The target is a glutathione S-transferase family protein from Pseudomonadota.

Target sequence: MMNLYSGTICPFSHRCRIVLYEKGMDFQVIDVDMFNKPEDLAVINPHNRVPVLVERDLVLFEPNIINEYIDERFPHPQLMPADPIMRARARQLLLGMEREIFSCIEPIEKNLKTADRARQEIRDRLTEIVPIFSKQKFMLGEEFSMLDVAIAPLLWRLDYYEIDLSGRSFAPLMKYAERIFSRQGFIDALTPSEKAMRR

Starting minibinder sequence: SNFTPKERYEREVEQFRILYKMFRKFRKKYPNPTKEQLLDFLRDYIKELRKNGFTKEEIVAILYAVLQHFVENGLEVDPEFFEFVEEQR

Backbone model:
């Protein structure tokens, strides 16, 4: 039995929930908050962070490591490229997005002095990827992949993070986001608190 | 008590929508709020929930979720907040 320890509004936990629901295999999501922190989670995860995947003796943290394990464990639908060269390129793109886009989330969530700069940085990086979606359905082409999984929680949270992407030039990005949001695996992965973030 | 599972879900989503709307305005007004300002926010949120038909029992459970939201948004929560919530029972 796979157990995902997950934060109910955590965008990084949200990635792992998406993969589990897209795969549709036997798993449990265990919500972690300040009132429900199992003692054994603190022992096995000394950084006290979510997401954490636990399966018998296996303990995994880091959302992209967790998600690659799940993809290898349950290969259908396949979310990482099978081809080694393309898989390496996908990993390299994920690393770039972590460094340049997703690193900007914490200043916004913590309301740091740099929060507005972080919002602008995300806006600039999203502006750069808009043209991709005039040519293809998803980040790596015509198939939903781990790149889409990684960015989807951010796209869901644009209003919640007050990242303003108003304007016709973002229409291809917004249509892309709606393609993800309409997937049953994505819908099933939302917590009530995340559902409240949009509309 | 006589809510269906679907109605309970919708009420849970609704209380978070109210929270996010109010907290956004609050955080713009008070980027680094004092404890007293946070307690006043809780009082205002309770009033809004009552206007929207939430029961006293529902509100107590909801207030614990608000304390979690404070922590997730980088605010400190000390024992006085838990005492405040328990006083609403």
């Amino acid at each position: 039995m796979m157990n995902l320890y997950s934060g109910t509004i955590c965008p990084f936990s949200h990635r792992c929930r998406i993969v589990l629901y897209e795969k549709g295999m036997d798993f449990q999501v265990i919500d972690v908050d300040m009132f429900n922190k199992p003692e054994d989670l603190a022992v096995i995860n000394p950084h006290n962070r979510v997401p954490v995947l636990v399966e018998r003796d296996l303990v995994l943290f880091e959302p992209n490591i967790i998600n690659e394990y799940i993809d290898e464990r349950f290969p259908h639908p396949q979310l990482m490229p099978a081809d080694p060269i393309m898989r390496a390129r996908a990993r390299q793109l994920l690393l770039g997005m972590e460094r340049e886009i997703f690193s900007c989330i914490e200043p916004i969530e913590k309301n740091l002095k740099t929060a507005d700069r972080a919002r602008q940085e995300i806006r600039d990086r999203l502006t750069e990827i808009v043209p991709i979606f005039s040519k293809q359905k998803f980040m790596l082409g015509e198939e939903f992949s781990m790149l889409d999984v990684a960015i989807a929680p951010l796209l869901w949270r644009l209003d919640y993070y007050e990242i303003d992407l108003s304007g016709r030039s973002f229409a291809p990005l917004m249509k892309y986001a709606e393609r993800i949001f309409s997937r049953q695996g994505f819908i099933d992965a939302l917590t009530p608190s995340e559902k409240a973030m949009r509309r | 008590s006589n809510f269906t599972p679907k109605e309970r879900y919708e009420r849970e989503v609704e209380q978070f929508r109210i929270l996010y709307k109010m907290f956004r305005k609050f955080r713009k007004k008070y980027p680094n709020p004092t404890k007293e300002q946070l307690l006043d926010f809780l009082r205002d949120y309770i009033k809004e929930l009552r206007k929207n038909g939430f029961t006293k029992e529902e509100i107590v459970a909801i207030l614990y979720a608000v304390l979690q939201h404070f922590v997730e948004n980088g605010l400190e929560v000390d024992p006085e907040f838990f005492e405040f919530v328990e006083e609403q029972r």

All structures and binding effects described here are computed predictions, and none has been measured.

What happens when the binder takes Y20->L and R24->Y in helix 1, with L67->V in helix 3?

Result: The variant is predicted to impair binding severely. In the starting design, Y20 lies against target Y160, S193, A196 and M197 and hydrogen-bonds to the S193 backbone. Binder R24 forms a salt bridge with target D159, and L67 touches target F35. The substitutions give up the hydroxyl at 20 and the charge at 24, and no reliable binding arrangement emerges. The starting design remains the incumbent.

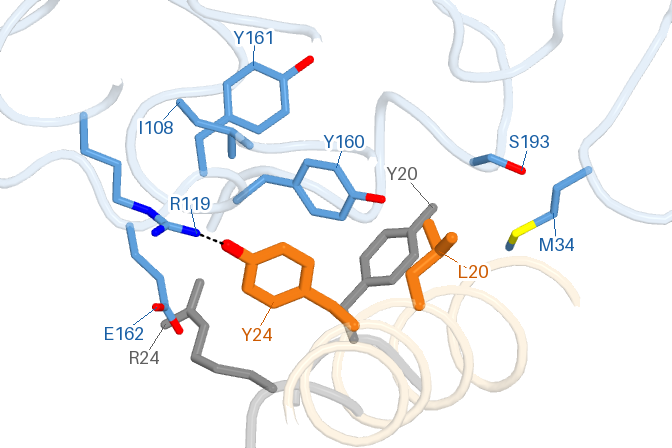
Y20->L and R24->Y are shown with old side chains in gray, new ones in orange, and target residues including Y160, E162 and S193 in blue. Each close-up shows one of several predicted models, with close polar atoms joined by dashes; the text counts only contacts that most of the models share.

What does R24->K do on its own?

Result: It comes out far behind in the prediction, with no dependable placement. Besides its salt bridge, arginine hydrogen-bonds to the backbone of target D159 and rests against target E162. Lysine keeps the charge, so this acidic patch probably also needs arginine's reach and multiple hydrogen-bond donors.

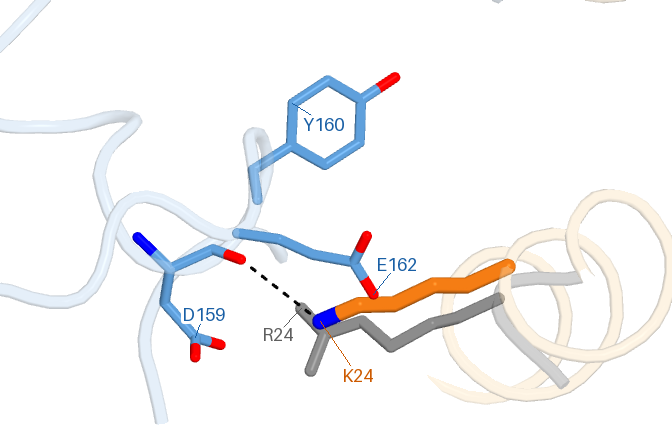
R24->K is shown with target D159, Y160 and E162.

How does Y64->I in helix 3 fare?

Result: Predicted binding is about the same, and the incumbent stays. Tyrosine packs against target F35, which isoleucine only grazes. Binder V71 and V77 gain contact with F35, perhaps compensating, while binder Q68 and F82 lose some contacts around target D33 and M34.

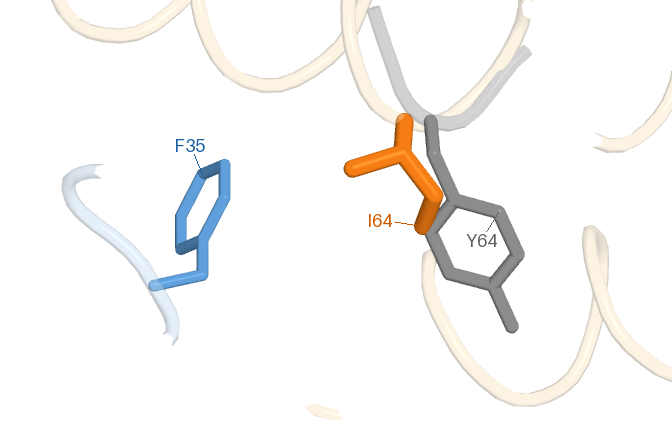
Y64->I is shown beside target F35.

What follows from pairing Y20->L with R24->L?

Result: The pair is predicted to destabilize the complex greatly, leaving its geometry uncertain. Leucine side chains can supply neither the hydrogen bond to target S193 nor the salt bridge to target D159, which suggests that hydrophobic bulk alone is inadequate here.

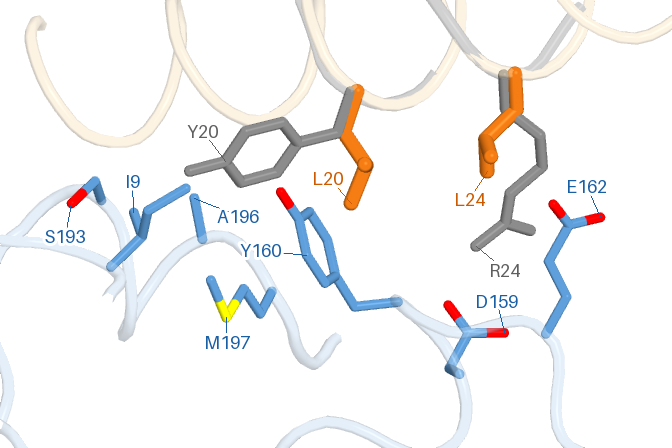
Y20->L and R24->L are overlaid on the incumbent's pose near target D159, Y160 and S193.

What about R27->I in helix 1 with Y64->Q?

Result: This variant falls far behind in the prediction and cannot be placed with confidence. In the incumbent, R27 contacts target N111 and Y64 contacts target F35. Isoleucine may suit the polar asparagine poorly, and glutamine the aromatic ring, but the two effects cannot be separated.

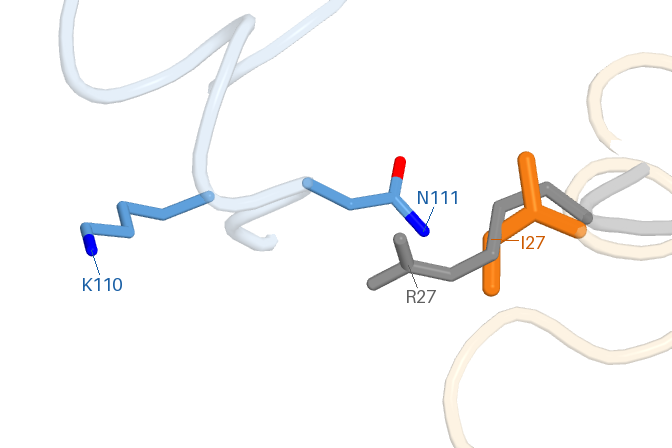
R27->I is overlaid on the incumbent's pose beside target K110 and N111.

How does the binder respond to R24->Y with Q68->I in helix 3?

Result: The substitutions are predicted to impair binding sharply, and no clear pose emerges. Tyrosine lacks the charge that pairs with target D159. Binder Q68 touches target D33 and M34 and hydrogen-bonds to the M34 backbone, which an isoleucine side chain cannot do. Given the lysine variant, losing R24 could be explanation enough.

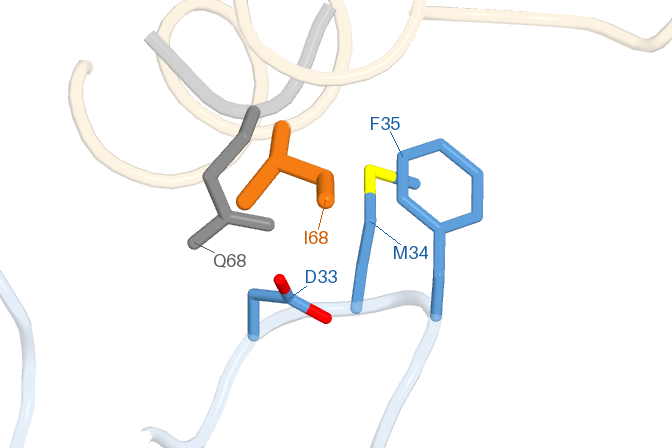
Q68->I is superimposed on the incumbent's pose near target D33, M34 and F35.

What is the effect of R24->I alone?

Result: It is predicted to destabilize the complex heavily, with no trustworthy placement. A short, branched hydrocarbon cannot reproduce arginine's salt bridge and hydrogen bond to target D159. Both single substitutions at this position point to a need for arginine itself.

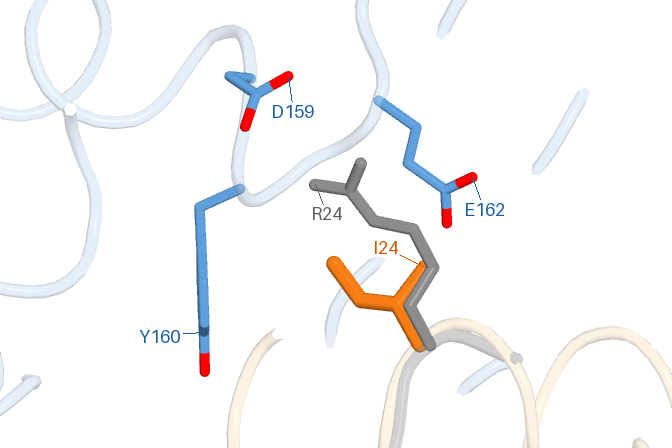
R24->I is overlaid on the incumbent's pose by target D159, Y160 and E162.

What comes of F16->H and K28->R in helix 1, plus P31->K in a loop?

Result: The variant comes out far behind in the prediction, and its pose shifts. Binder position 16 trades packing against target S193 for packing and a hydrogen bond with target Y160. The salt bridge from position 28 moves from target E162 to D116, and position 31 skims target K113 instead of N111. Binder Q68 and F82 lose interactions with target M34, so the new polar contacts may come at the expense of the wider fit.

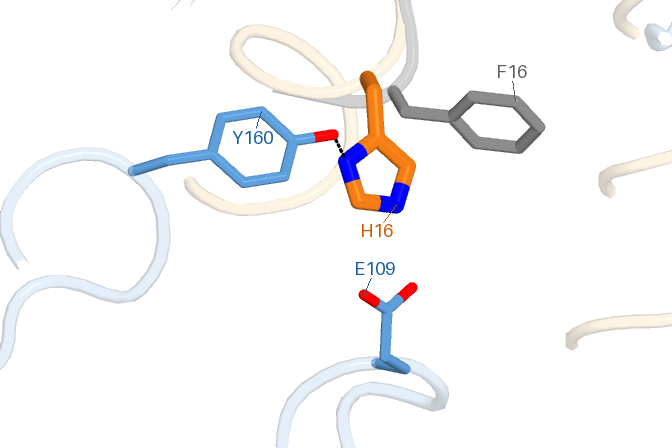
F16->H is shown with target E109 and Y160, the old binder laid onto the new pose.

How do Q68->N and N73->V, both in helix 3, perform?

Result: They are predicted to improve binding, and this variant becomes the incumbent. The shorter amide of N68 keeps the contacts with target D33 and M34, including the backbone hydrogen bond. V73, like the asparagine before it, only brushes target E109, K110 and Y160. Binder R17 and H69 lose contact with target R199 and Y160, respectively, so the contacts do not explain the gain.

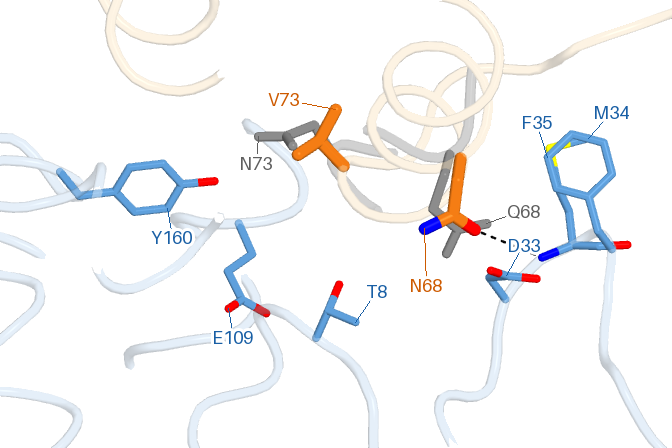
Q68->N and N73->V are shown with target residues including D33, M34, E109 and Y160.

What happens with Y9->A in helix 1, together with Y64->M and L67->I?

Result: The combination is predicted to impair binding greatly and yields no reliable pose. Alanine removes the ring that rests on target P192, and aromatic rings often pack well against proline. The other substitutions alter side chains near target M34 and F35, so either patch could be responsible.

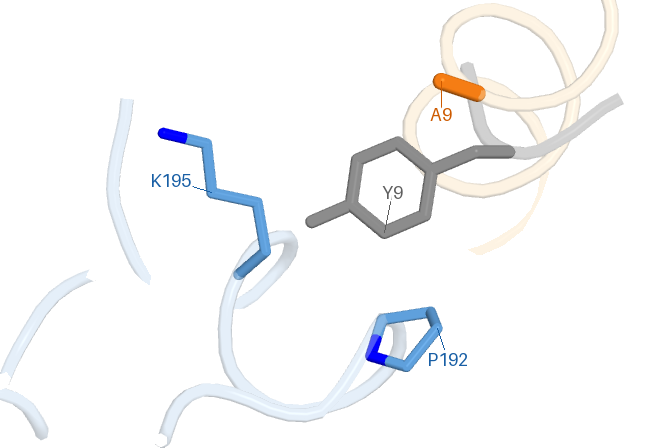
Y9->A is overlaid on the incumbent's pose near target P192 and K195.

Where do Y20->W, R24->E and V73->I leave the design?

Result: It lands far behind in the prediction, without a settled placement. Glutamate would put a negative charge beside target D159 and E162, while tryptophan is bulkier than Y20 and lacks its hydroxyl. These seem likelier causes than the substitution of V73, which has little contact with the target.

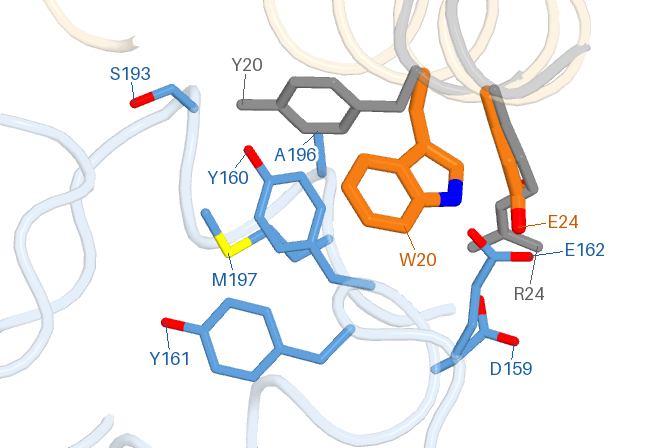
Y20->W and R24->E are superimposed on the incumbent's pose near target D159, E162 and S193.

What do L67->F and E72->I in helix 3 do alongside G74->E in the following loop?

Result: They are predicted to destabilize the complex substantially. F67 packs against target M34 and F35, where the incumbent's leucine only grazes M34. However, position 72 loses target I9, position 74 loses its light touch on target K110, and binder R17 sits near the like-charged target R199. These costs may outweigh the added packing.

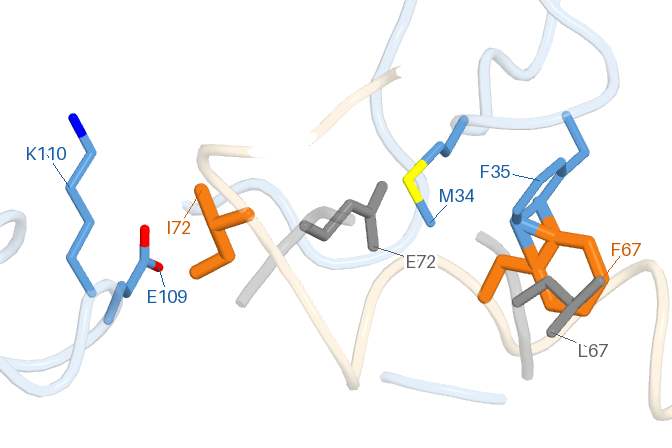
E72->I and L67->F are shown with target M34, F35, E109 and K110, the old binder laid onto the new pose.

How does Y20->R combined with E72->F turn out?

Result: A large impairment of binding is predicted, and the binder's position is uncertain. Arginine would bring a flexible, charged chain where the ring of Y20 meets target Y160, A196 and M197. That is a plausible cause, though replacing E72 beside target I9 may contribute.

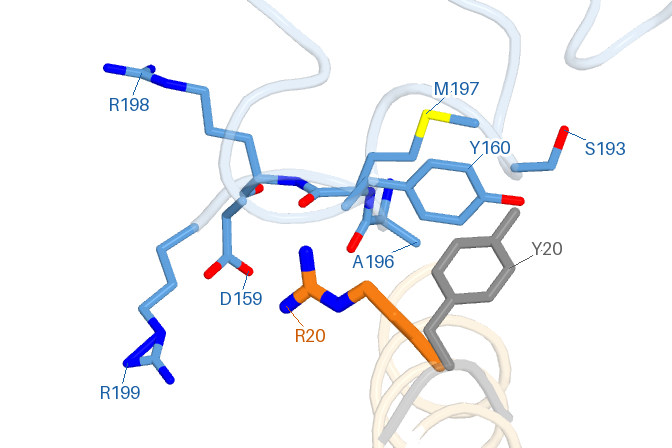
Y20->R is overlaid on the incumbent's pose among target Y160, S193, A196 and M197.

What about E12->Q and R17->I in helix 1?

Result: The pair comes out far behind in the prediction, with no convincing pose. In the incumbent, E12 lies against target P192 and R17 against target A196. Neither forms a salt bridge with the target, and these contacts do not readily explain so large a loss.

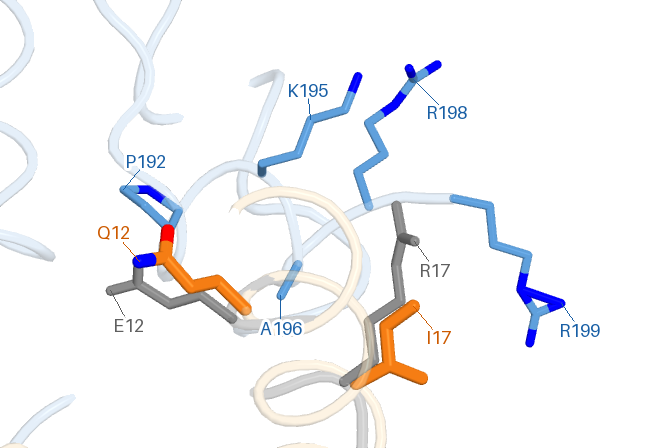
R17->I and E12->Q are overlaid on the incumbent's pose near target P192, A196 and R199.

What is the effect of N68->I with V73->L?

Result: The variant is roughly level in the prediction and is not carried forward. I68 exchanges the contacts with target D33 and M34 for packing against F35. L73 reaches target I9, as does binder H69, while binder E72 and R27 gain hydrogen bonds to the target backbone. Gains and losses appear to balance.

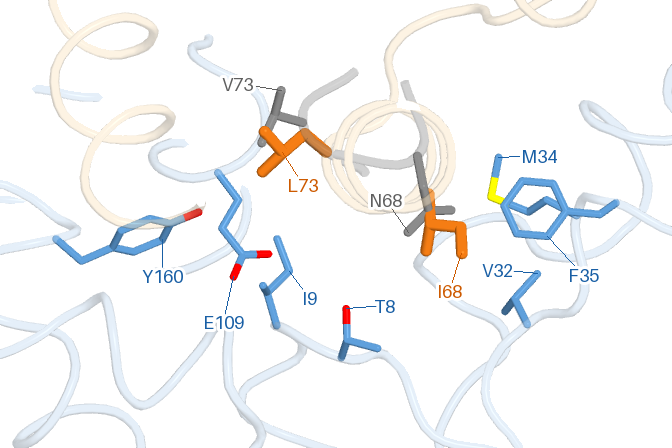
N68->I and V73->L are shown with target residues including I9, M34 and F35.

What does Q15->M in helix 1 do?

Result: It is predicted to stabilize the complex, and the variant becomes the incumbent. Neither side chain makes a steady contact with the target. Elsewhere, binder H69 regains target Y160, and binder R17 approaches the like charge of target R199. Methionine may favor the helix, but direct contacts do not account for the gain.

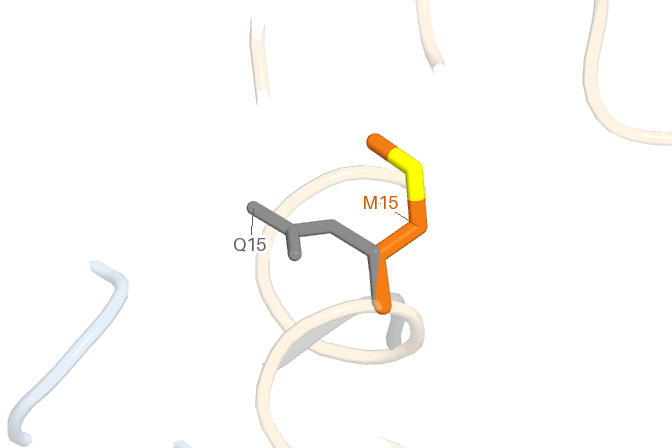
Q15->M is shown with no target residue close enough to be drawn.

How do Y9->V, F16->Y and R27->Q fare together?

Result: They are predicted to impair binding severely, and no dependable arrangement is found. Valine offers less surface to target P192, tyrosine adds a hydroxyl where F16 meets target P192, S193 and A196, and glutamine shortens the reach toward target N111. Positions 9 and 27 both figure in earlier losses, though never alone.

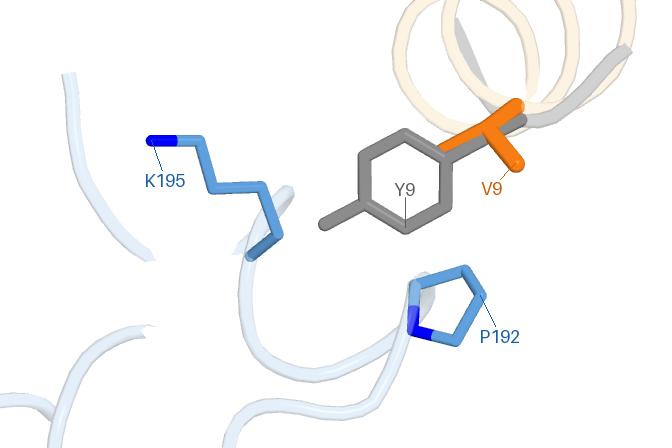
Y9->V is superimposed on the incumbent's pose beside target P192 and K195.

What happens when F16->Y comes with H69->F and E72->Y in helix 3?

Result: The variant comes out ahead in the prediction and becomes the incumbent. Y16 keeps target P192 and S193 but loses A196, and F69 packs against target I9 where histidine touches Y160. Y72 retains the contact with target I9 and a backbone hydrogen bond to K110, adding packing on target C10 and E109 and a hydrogen bond to E109. The rings plausibly cover I9 better while removing a negative charge near E109, although no substitution can be credited alone.

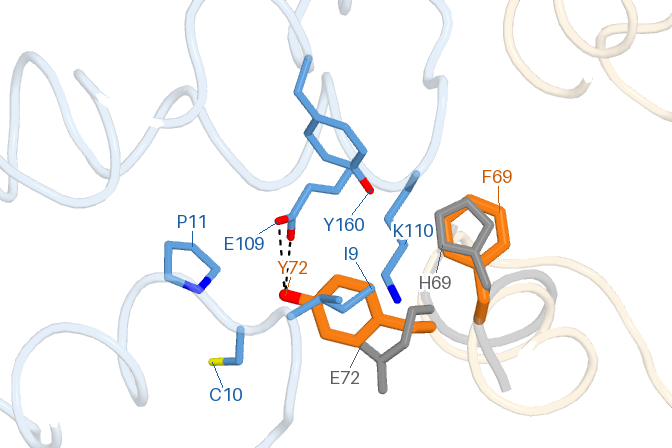
E72->Y and H69->F are shown with target residues including I9, C10, E109 and K110.

The best design overall carries Q15->M, F16->Y, Q68->N, H69->F, E72->Y and N73->V, and it comes out far ahead of the start in the prediction.

Final sequence: SNFTPKERYEREVEMYRILYKMFRKFRKKYPNPTKEQLLDFLRDYIKELRKNGFTKEEIVAILYAVLNFFVYVGLEVDPEFFEFVEEQR

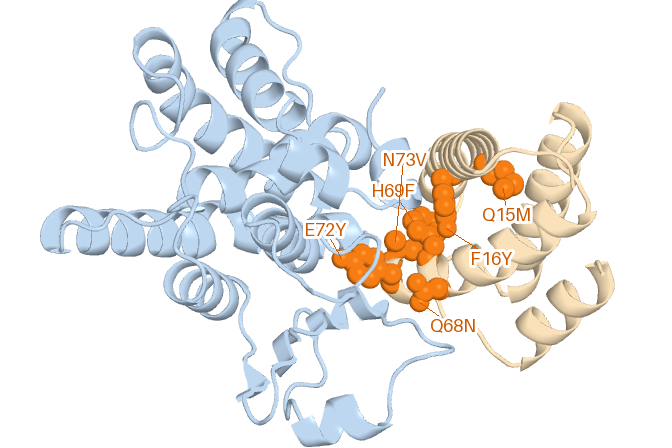
The whole final complex is shown with the target in pale blue, the binder in pale orange and the side chains that differ from the start as orange spheres.

The predictions favor a binder that engages this target mainly through helices 1 and 3. The clearest preference is for arginine at binder position 24, facing target D159 and E162, where even lysine falls short. Y20 appears to supply both a ring against target Y160 and M197 and a hydrogen bond to S193. It is best kept, along with binder Y9, E12, R17, R27 and K28, although the evidence for all of these comes from combined substitutions. Position 16 accommodates phenylalanine or tyrosine beside target P192 and S193.

On helix 3, the predictions favor F69 and Y72 together around target I9 and E109, and N68 by the target M34 backbone, accompanied by V73. The patch around target F35 allows some hydrophobic alternatives, such as binder I64, or I68 paired with L73. What they disfavor is replacing R24, and combinations that strip the aromatic rings or long charged side chains from the contact face of helix 1.